# A nanobody against an actinomycete cytidine deaminase family protein

The binder covers a helix near the N-terminus of a cytidine deaminase family protein from Actinomycetes, together with the strands and loops beside it. The helix presents both charged and nonpolar side chains, and the neighbouring surface offers hydrophobic patches and exposed backbone.

Target sequence: MANAWPLPNVPADELDRELMEEATTLLLSRRRAGFHSVAAVALASSGRRYASLDVRSRKNSVCAEPGAIAAAHSVGDYDIRRIAAVVLVGPDGRTGLISPCGSCRELINYQSPDCEILFDVGGRMARIKSRDLFPFGDIAGQPEISGPPRA

Starting nanobody (VHH, 124 residues): QVQLVESGGGLVQAGGSLTLSCVASGRTDGIIISGWFRQAPGKEREFVAAIYRSSGRTNYADSVKGRFTISRDDAKNTVYLQMNSLKPEETAVYYCAAVLIRVSGRRLYFQIYWGQGTQVTVSS

In silico complex, binder last:
Amino acid sequence: MANAWPLPNVPADELDRELMEEATTLLLSRRRAGFHSVAAVALASSGRRYASLDVRSRKNSVCAEPGAIAAAHSVGDYDIRRIAAVVLVGPDGRTGLISPCGSCRELINYQSPDCEILFDVGGRMARIKSRDLFPFGDIAGQPEISGPPRA
Amino acid sequence: QVQLVESGGGLVQAGGSLTLSCVASGRTDGIIISGWFRQAPGKEREFVAAIYRSSGRTNYADSVKGRFTISRDDAKNTVYLQMNSLKPEETAVYYCAAVLIRVSGRRLYFQIYWGQGTQVTVSS
């Protein structure tokens, strides 16, 4: 049953749809084959939006979500409230929502654990908090809990 | 499942104006983004403009900002591209595009559909 998804989620709202539309347009308008497959848009608490494509390489690809977050931090917008990401899933421009990978989940949770991430939950758009996607992760400015203290 | 038909292309002198129209038919209730792309001979298709269903916000390629305006008439399922101050390098086939939200296999997809194109020729 689609309603039996184990993670808490809230139905997407109009702002989430705007972020998804912006990410989709960025991907479809600016991607170059072989270099880009994902676009992300981050909304800061200031209300400003920051966008990035991923940058693919053999060993050192940069995800879209970190790119959007870095752009925000670079101008003093540190509190990221929402992220939407879209991926190319077919050769003819078909796209879909994508959840952050494990390293992106750690990054988002570390500095913005209450950031809400737009997800595809069984065919509907919903928001899920970063802390629910990366439980028991370290959070900036709090004592580390992910492992024993290092000497 | 959606069909897009462009019209309004033709020959125009540099500095002139044209209005392109795109009529959508079929299952149009799922359209979330409408837009225009263009393709000049020997070049890849490039983005021109988009309008978002949810907000009415618009997005333009830098090369056309201030000269082109995208708009829509939801009652007619029609999207327009007003092109002013046209330049010879804007000679291309202009394609209407629509992105539709689709559910398949318990997942959301955003499927792009294309019109067949309308020729715009800008003479010097």

Numbering is sequential along each chain and follows no antibody scheme. At the start, the binder's CDR1 and CDR2 lie along the helix, while CDR3 reaches the target segments V89–L97 and D120–M125. All structures are predicted, and every effect on binding is a computational judgement drawn from a model's scoring of the interface, with nothing measured. Each trial alters the best design so far, called the incumbent.

## CDR3 at the G123 loop and CDR2 on the helix

Trial 1 makes the CDR3 change L108K, which is far inferior by the score. The leucine rests against target D120, G123, R124 and M125, and its backbone hydrogen-bonds to D120. With lysine, the model cannot place the binder reliably. The nearby aspartate might seem a good partner, but the site probably suits a nonpolar side chain better than a charge.

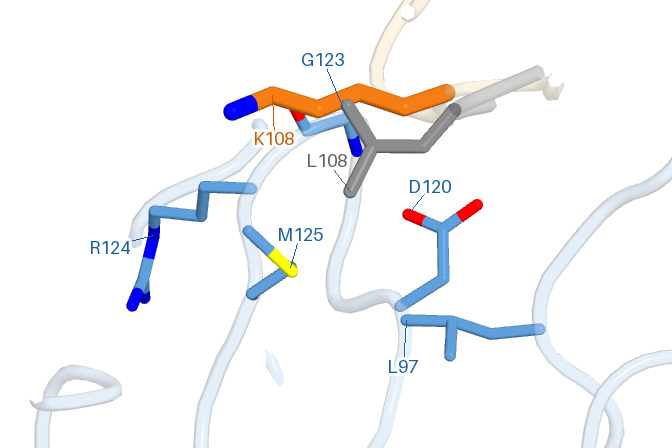
L108K laid onto the incumbent's pose near target D120, G123 and M125, with the old side chain gray, the new one orange and target residues blue. Throughout, dashed lines are the polar contacts of just the one model drawn; the text goes by what most predictions agree on, which may be fewer bonds.

Trial 2 combines I32R in CDR1 with S54D and S55W in CDR2. By the score, the result is far inferior. In the incumbent, I32 touches target M20, S54 hydrogen-bonds to target E21, and S55 lies against target E18. The variant has no dependable binding mode. A charge beside methionine, an acid facing glutamate and a bulky ring replacing serine are all plausible liabilities, and the trial does not separate them.

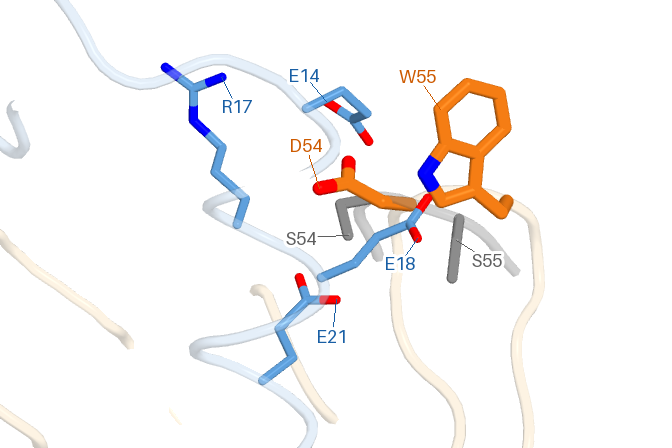
S54D and S55W overlaid on the incumbent's pose beside target E14, R17, E18 and E21.

Trial 3, R106Y in CDR3, scores level with the incumbent. Tyrosine gives up the arginine's contact with target A2 but keeps the one with G122, along with the backbone-to-backbone hydrogen bond to G123. This suggests that the main chain matters more here than the positive charge.

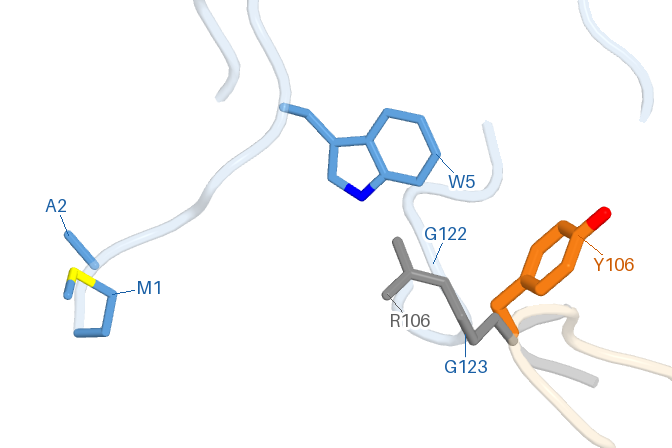
R106Y near target A2, G122 and G123.

Trial 4 changes the next residue, R107S, and the score is essentially unmoved. The arginine only grazes target L97, D120 and G123, and serine still brushes the latter two. Shortening such a loosely engaged side chain apparently costs little.

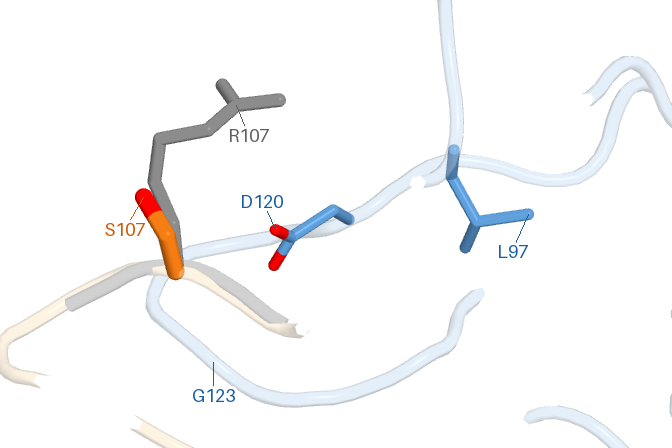
R107S beside target L97, D120 and G123.

In trial 5, N59Q in CDR2 joins R106V and Y109Q in CDR3, and the combination is far inferior by the score. Beforehand, N59 skims target T25, R106 holds the G123 loop, and Y109 leans on target V89 and R94. Afterwards the binder's placement is uncertain. Losing the ring at 109 could be responsible, as could a β-branched valine straining the backbone at 106, but no change is isolated.

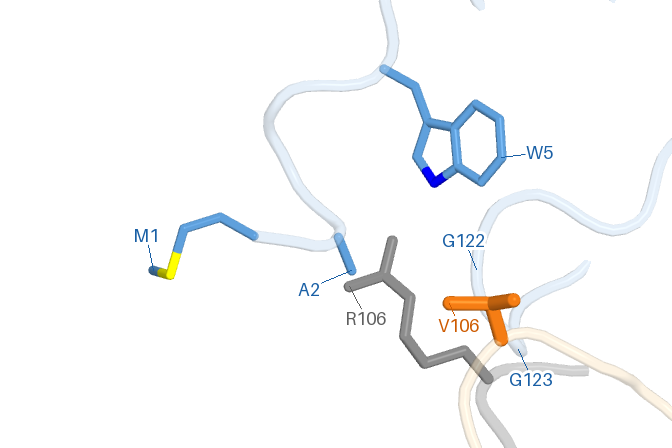
R106V superimposed on the incumbent's pose near target A2, G122 and G123.

## CDR3 between the helix and the V89–L97 segment

Trial 6 tests I112M, near the end of CDR3, and proves far inferior by the score. Isoleucine touches target G93, whereas methionine leaves that loop and meets L28 on the target helix. The binder's adjacent Q111 also stops resting on target R94. The longer, flexible side chain may gain the helix at the expense of the loop.

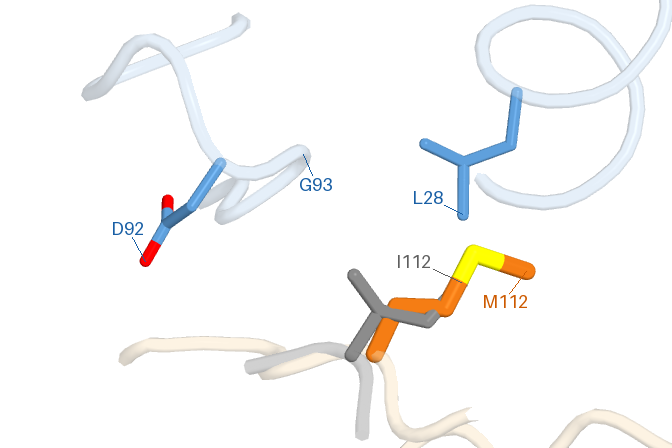
I112M among target L28, D92 and G93.

Trial 7 puts leucine at the same position, I112L, and is superior by the score. Leucine reaches target L28 while staying against G93, although the binder's Q111 loses its hydrogen bond to target D92. Moving the branch one carbon outward seems to let a nonpolar side chain span helix and loop. I112L is carried forward.

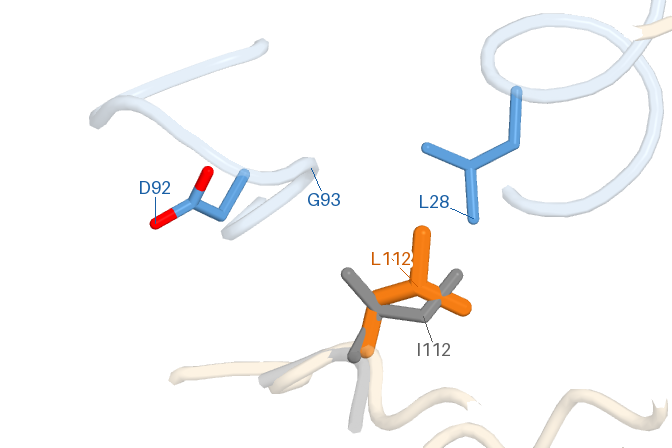
I112L with target L28, D92 and G93.

Trial 8 introduces F110E in CDR3. The score rates it far inferior to the new incumbent. The phenylalanine sits among target M20, V86, T95, G96 and L97, and its backbone pairs with that of T95. Glutamate leaves the model without a trustworthy complex, probably because burying a carboxylate in this largely nonpolar pocket is costly.

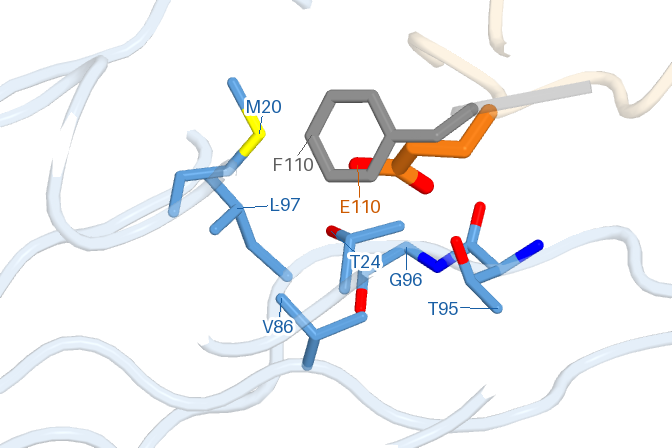
F110E laid onto the incumbent's pose among target M20, V86, T95, G96 and L97.

Trial 9, F110W, is also far inferior by the score. Tryptophan keeps the aromatic character that phenylalanine brings to target M20 and L97, yet again no reliable pose emerges. The likely difficulty is size, since the double ring may not fit while the backbone stays paired with target T95.

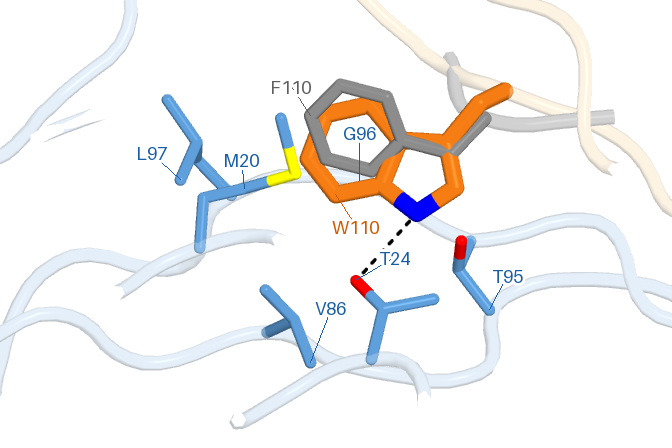
F110W with target M20, T24, V86, T95, G96 and L97.

Trial 10 makes the CDR3 change Y109F and ties with the incumbent. Phenylalanine lies against target V89 and R94 just as tyrosine does. The ring appears to supply the contact, with little help from the hydroxyl.

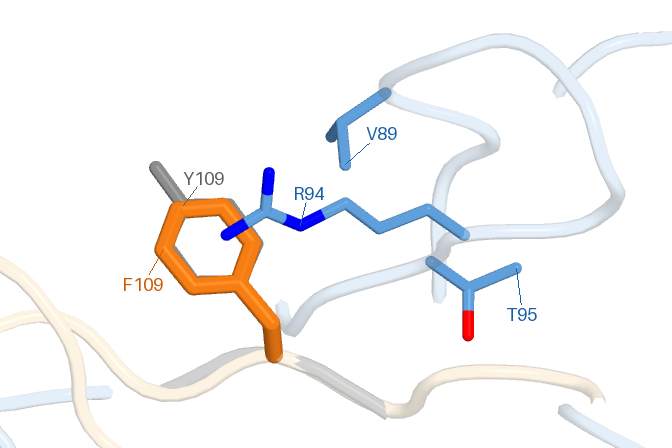
Y109F beside target V89, R94 and T95.

## The G123 loop and the M20–L97 pocket

Trial 11 removes a CDR3 side chain altogether with R106G, and the score stays about the same. Contact with target G122 disappears, but the main-chain hydrogen bond to G123 survives. As with tyrosine, the backbone seems to do the useful work.

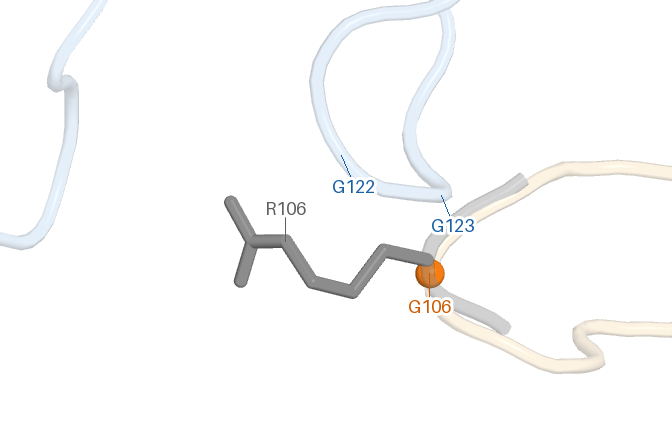
R106G next to target G122 and G123.

Trial 12 brings together R53D in CDR2 with L108F and F110T in CDR3. This variant is far inferior by the score. R53 only brushes target E21, and aspartate makes no lasting contact. F108 keeps the hold on target D120 and M125, but trades G123 and R124 for M20 and L97. T110 retains the backbone pairing and adds hydrogen bonds to target T95, while giving up the phenylalanine's packing in the pocket.

Elsewhere, binder I32 gains contact with target E21 and binder N59 with target T25, while binder L112 loses target L28. The new polar bonds and the ring at 108 may be poor substitutes for a ring at 110, though the three changes cannot be judged separately.

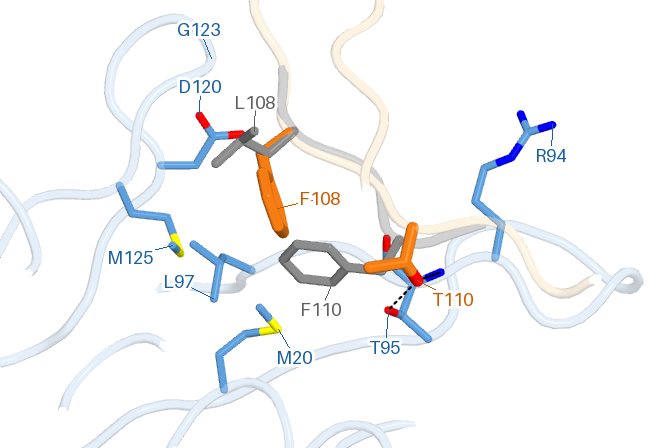
L108F and F110T among target M20, T95, L97, D120 and M125.

## The charged face of the helix

Trial 13 combines R53K and S54T in CDR2 with I101E in CDR3, and the score ranks it superior. Lysine, like arginine, makes only glancing contact with target E21. T54 keeps a hydrogen bond to E21, loses the serine's backbone bond to it, and gains contact with target E14. I101 scarcely reaches target M125, whereas E101 forms a salt bridge with target R17. The binder's F110 also exchanges target V86 for M125.

The new charge pair and the threonine's extra methyl group are both reasonable explanations, but neither is tested alone. All three changes enter the incumbent.

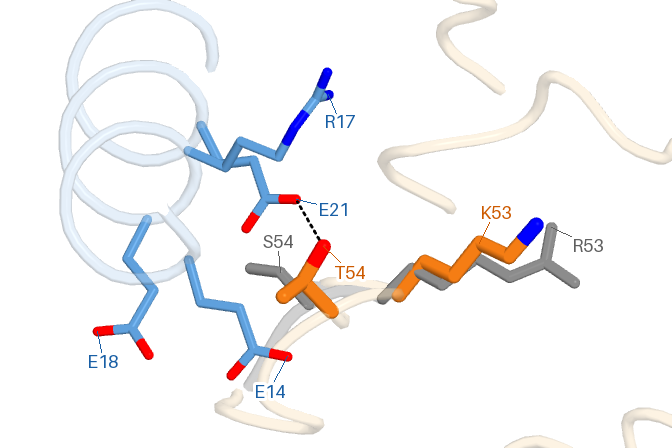
R53K and S54T beside target E14, R17, E18 and E21.

With Y52P in CDR2, trial 14 is superior by the score. Tyrosine covers target E21, E22 and T25 and hydrogen-bonds to T25, while proline touches only E21. Other contacts go too: binder R57 loses its salt bridge with target E22, and framework residues F37 and F47 lose target S29 and T25, respectively.

In return, binder T54 settles against target R17 and E18 and forms a backbone hydrogen bond to E21. The small, rigid proline may let CDR2 seat better on this stretch of helix, although the contacts alone do not account for the gain. Y52P is carried forward.

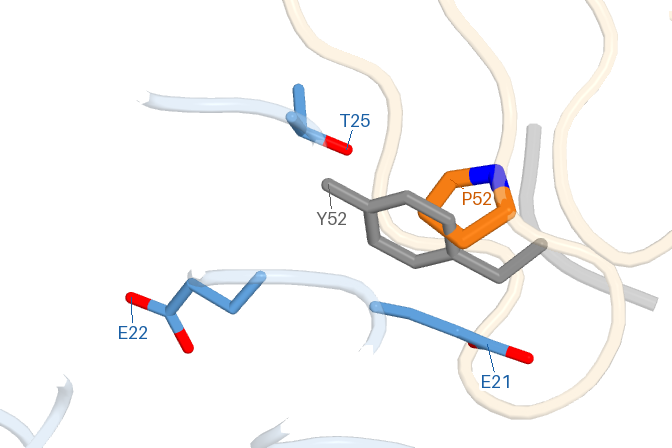
Y52P near target E21, E22 and T25.

## CDR3 along the strands and loops

Trial 15 tries F110H, which scores on a par with the incumbent. Histidine keeps the contact with target M20 and the backbone pairing with T95, but loses the packing against T95, G96, L97 and M125. Binder F37 also parts from target L28, T54 from target R17, and S55 loses a backbone bond to target E21.

These losses do not explain the steady score. A flat ring of about phenylalanine's size may be enough, which would fit the results for glutamate and tryptophan, although those come from an earlier incumbent. F110 stays.

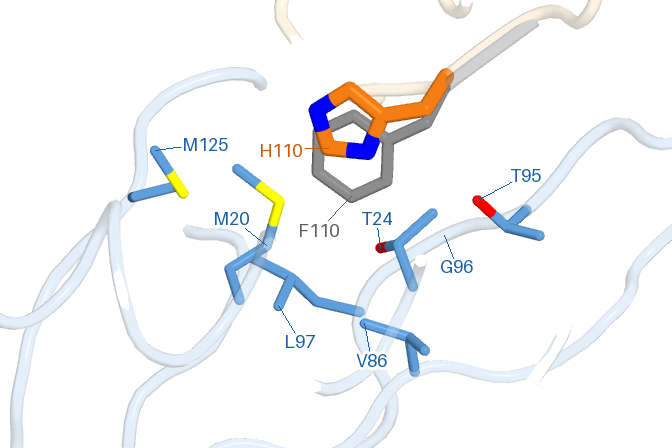
F110H among target M20, T95, G96, L97 and M125.

Trial 16 restores the starting residue with L112I, and the score shows no real difference. Isoleucine keeps target G93 and loses L28, while binder T54 loses target R17. The advantage of leucine in trial 7 therefore seems to depend on the rest of the design. Both branched residues hold G93, which methionine does not. L112 stays.

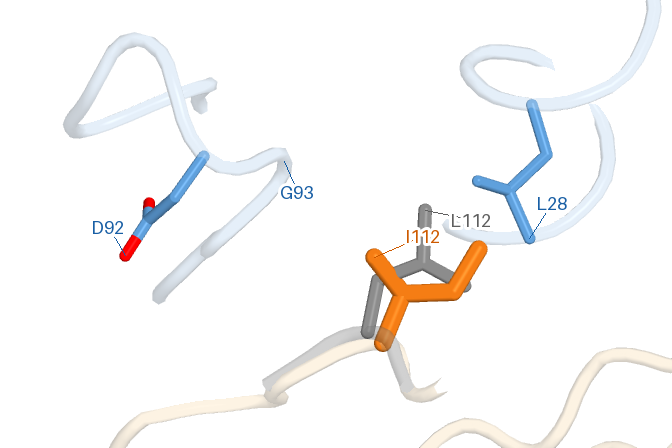
L112I among target L28, D92 and G93.

Trial 17 applies R106G to the current incumbent and again comes out even. Glycine drops the contact with target G122 and preserves the backbone bond to G123, and binder T54 loses target R17. The side chain at 106 still looks dispensable, but with no gain the arginine remains.

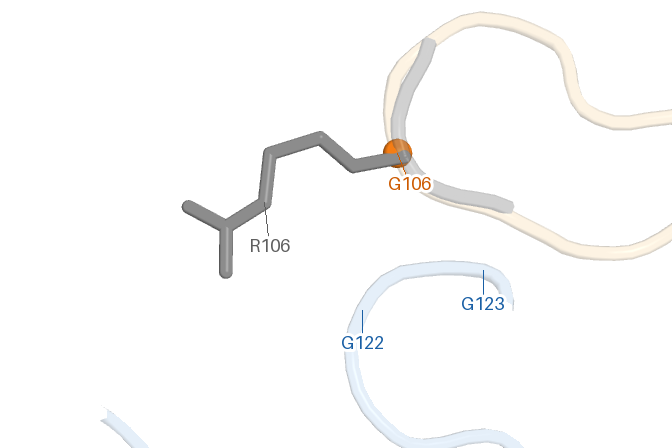
R106G beside target G122 and G123.

## The whole interface

The best design is the one from trial 14, carrying Y52P, R53K, S54T, I101E and I112L. It is far superior to the start by the score, and its interface is predicted with confidence.

Final sequence: QVQLVESGGGLVQAGGSLTLSCVASGRTDGIIISGWFRQAPGKEREFVAAIPKTSGRTNYADSVKGRFTISRDDAKNTVYLQMNSLKPEETAVYYCAAVLERVSGRRLYFQLYWGQGTQVTVSS

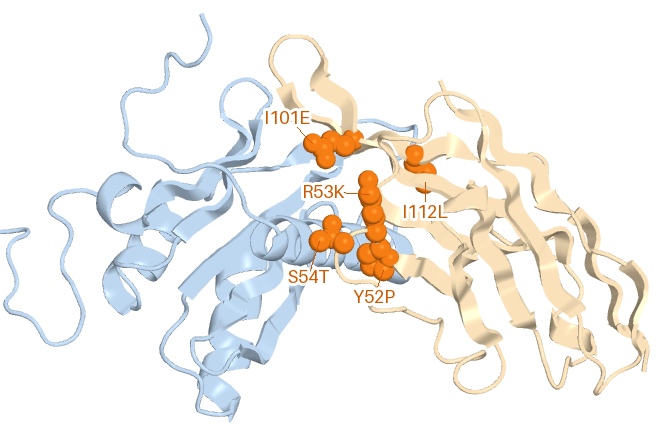
The final complex, with the target pale blue, the binder pale orange and the side chains that differ from the start as orange spheres.

The predictions favor a binder whose CDR3 pairs with the target backbone at T95 and G123 and sets nonpolar side chains in between. Binder position 110 suits a single flat ring beside target M20, either phenylalanine or, in the improved design, histidine. Position 108 suits leucine against target D120 and M125. Position 109 takes either tyrosine or phenylalanine against target V89 and R94, and 112 takes leucine or isoleucine against target G93. Position 106 accepts arginine, tyrosine or glycine, and 107 tolerates serine in the starting design.

Along the helix, the predictions favor a compact CDR2, with proline at 52 and a small hydroxyl residue at 54 bonding to target E21. Glutamate at 101 opposite target R17 is part of the best design, though its benefit is shown only together with R53K and S54T.

The changes to avoid are lysine at 108, glutamate or tryptophan at 110, and methionine at 112. The combinations that put aspartate into CDR2, facing the target's glutamates, also fare badly in the predictions, although the aspartate cannot be blamed alone.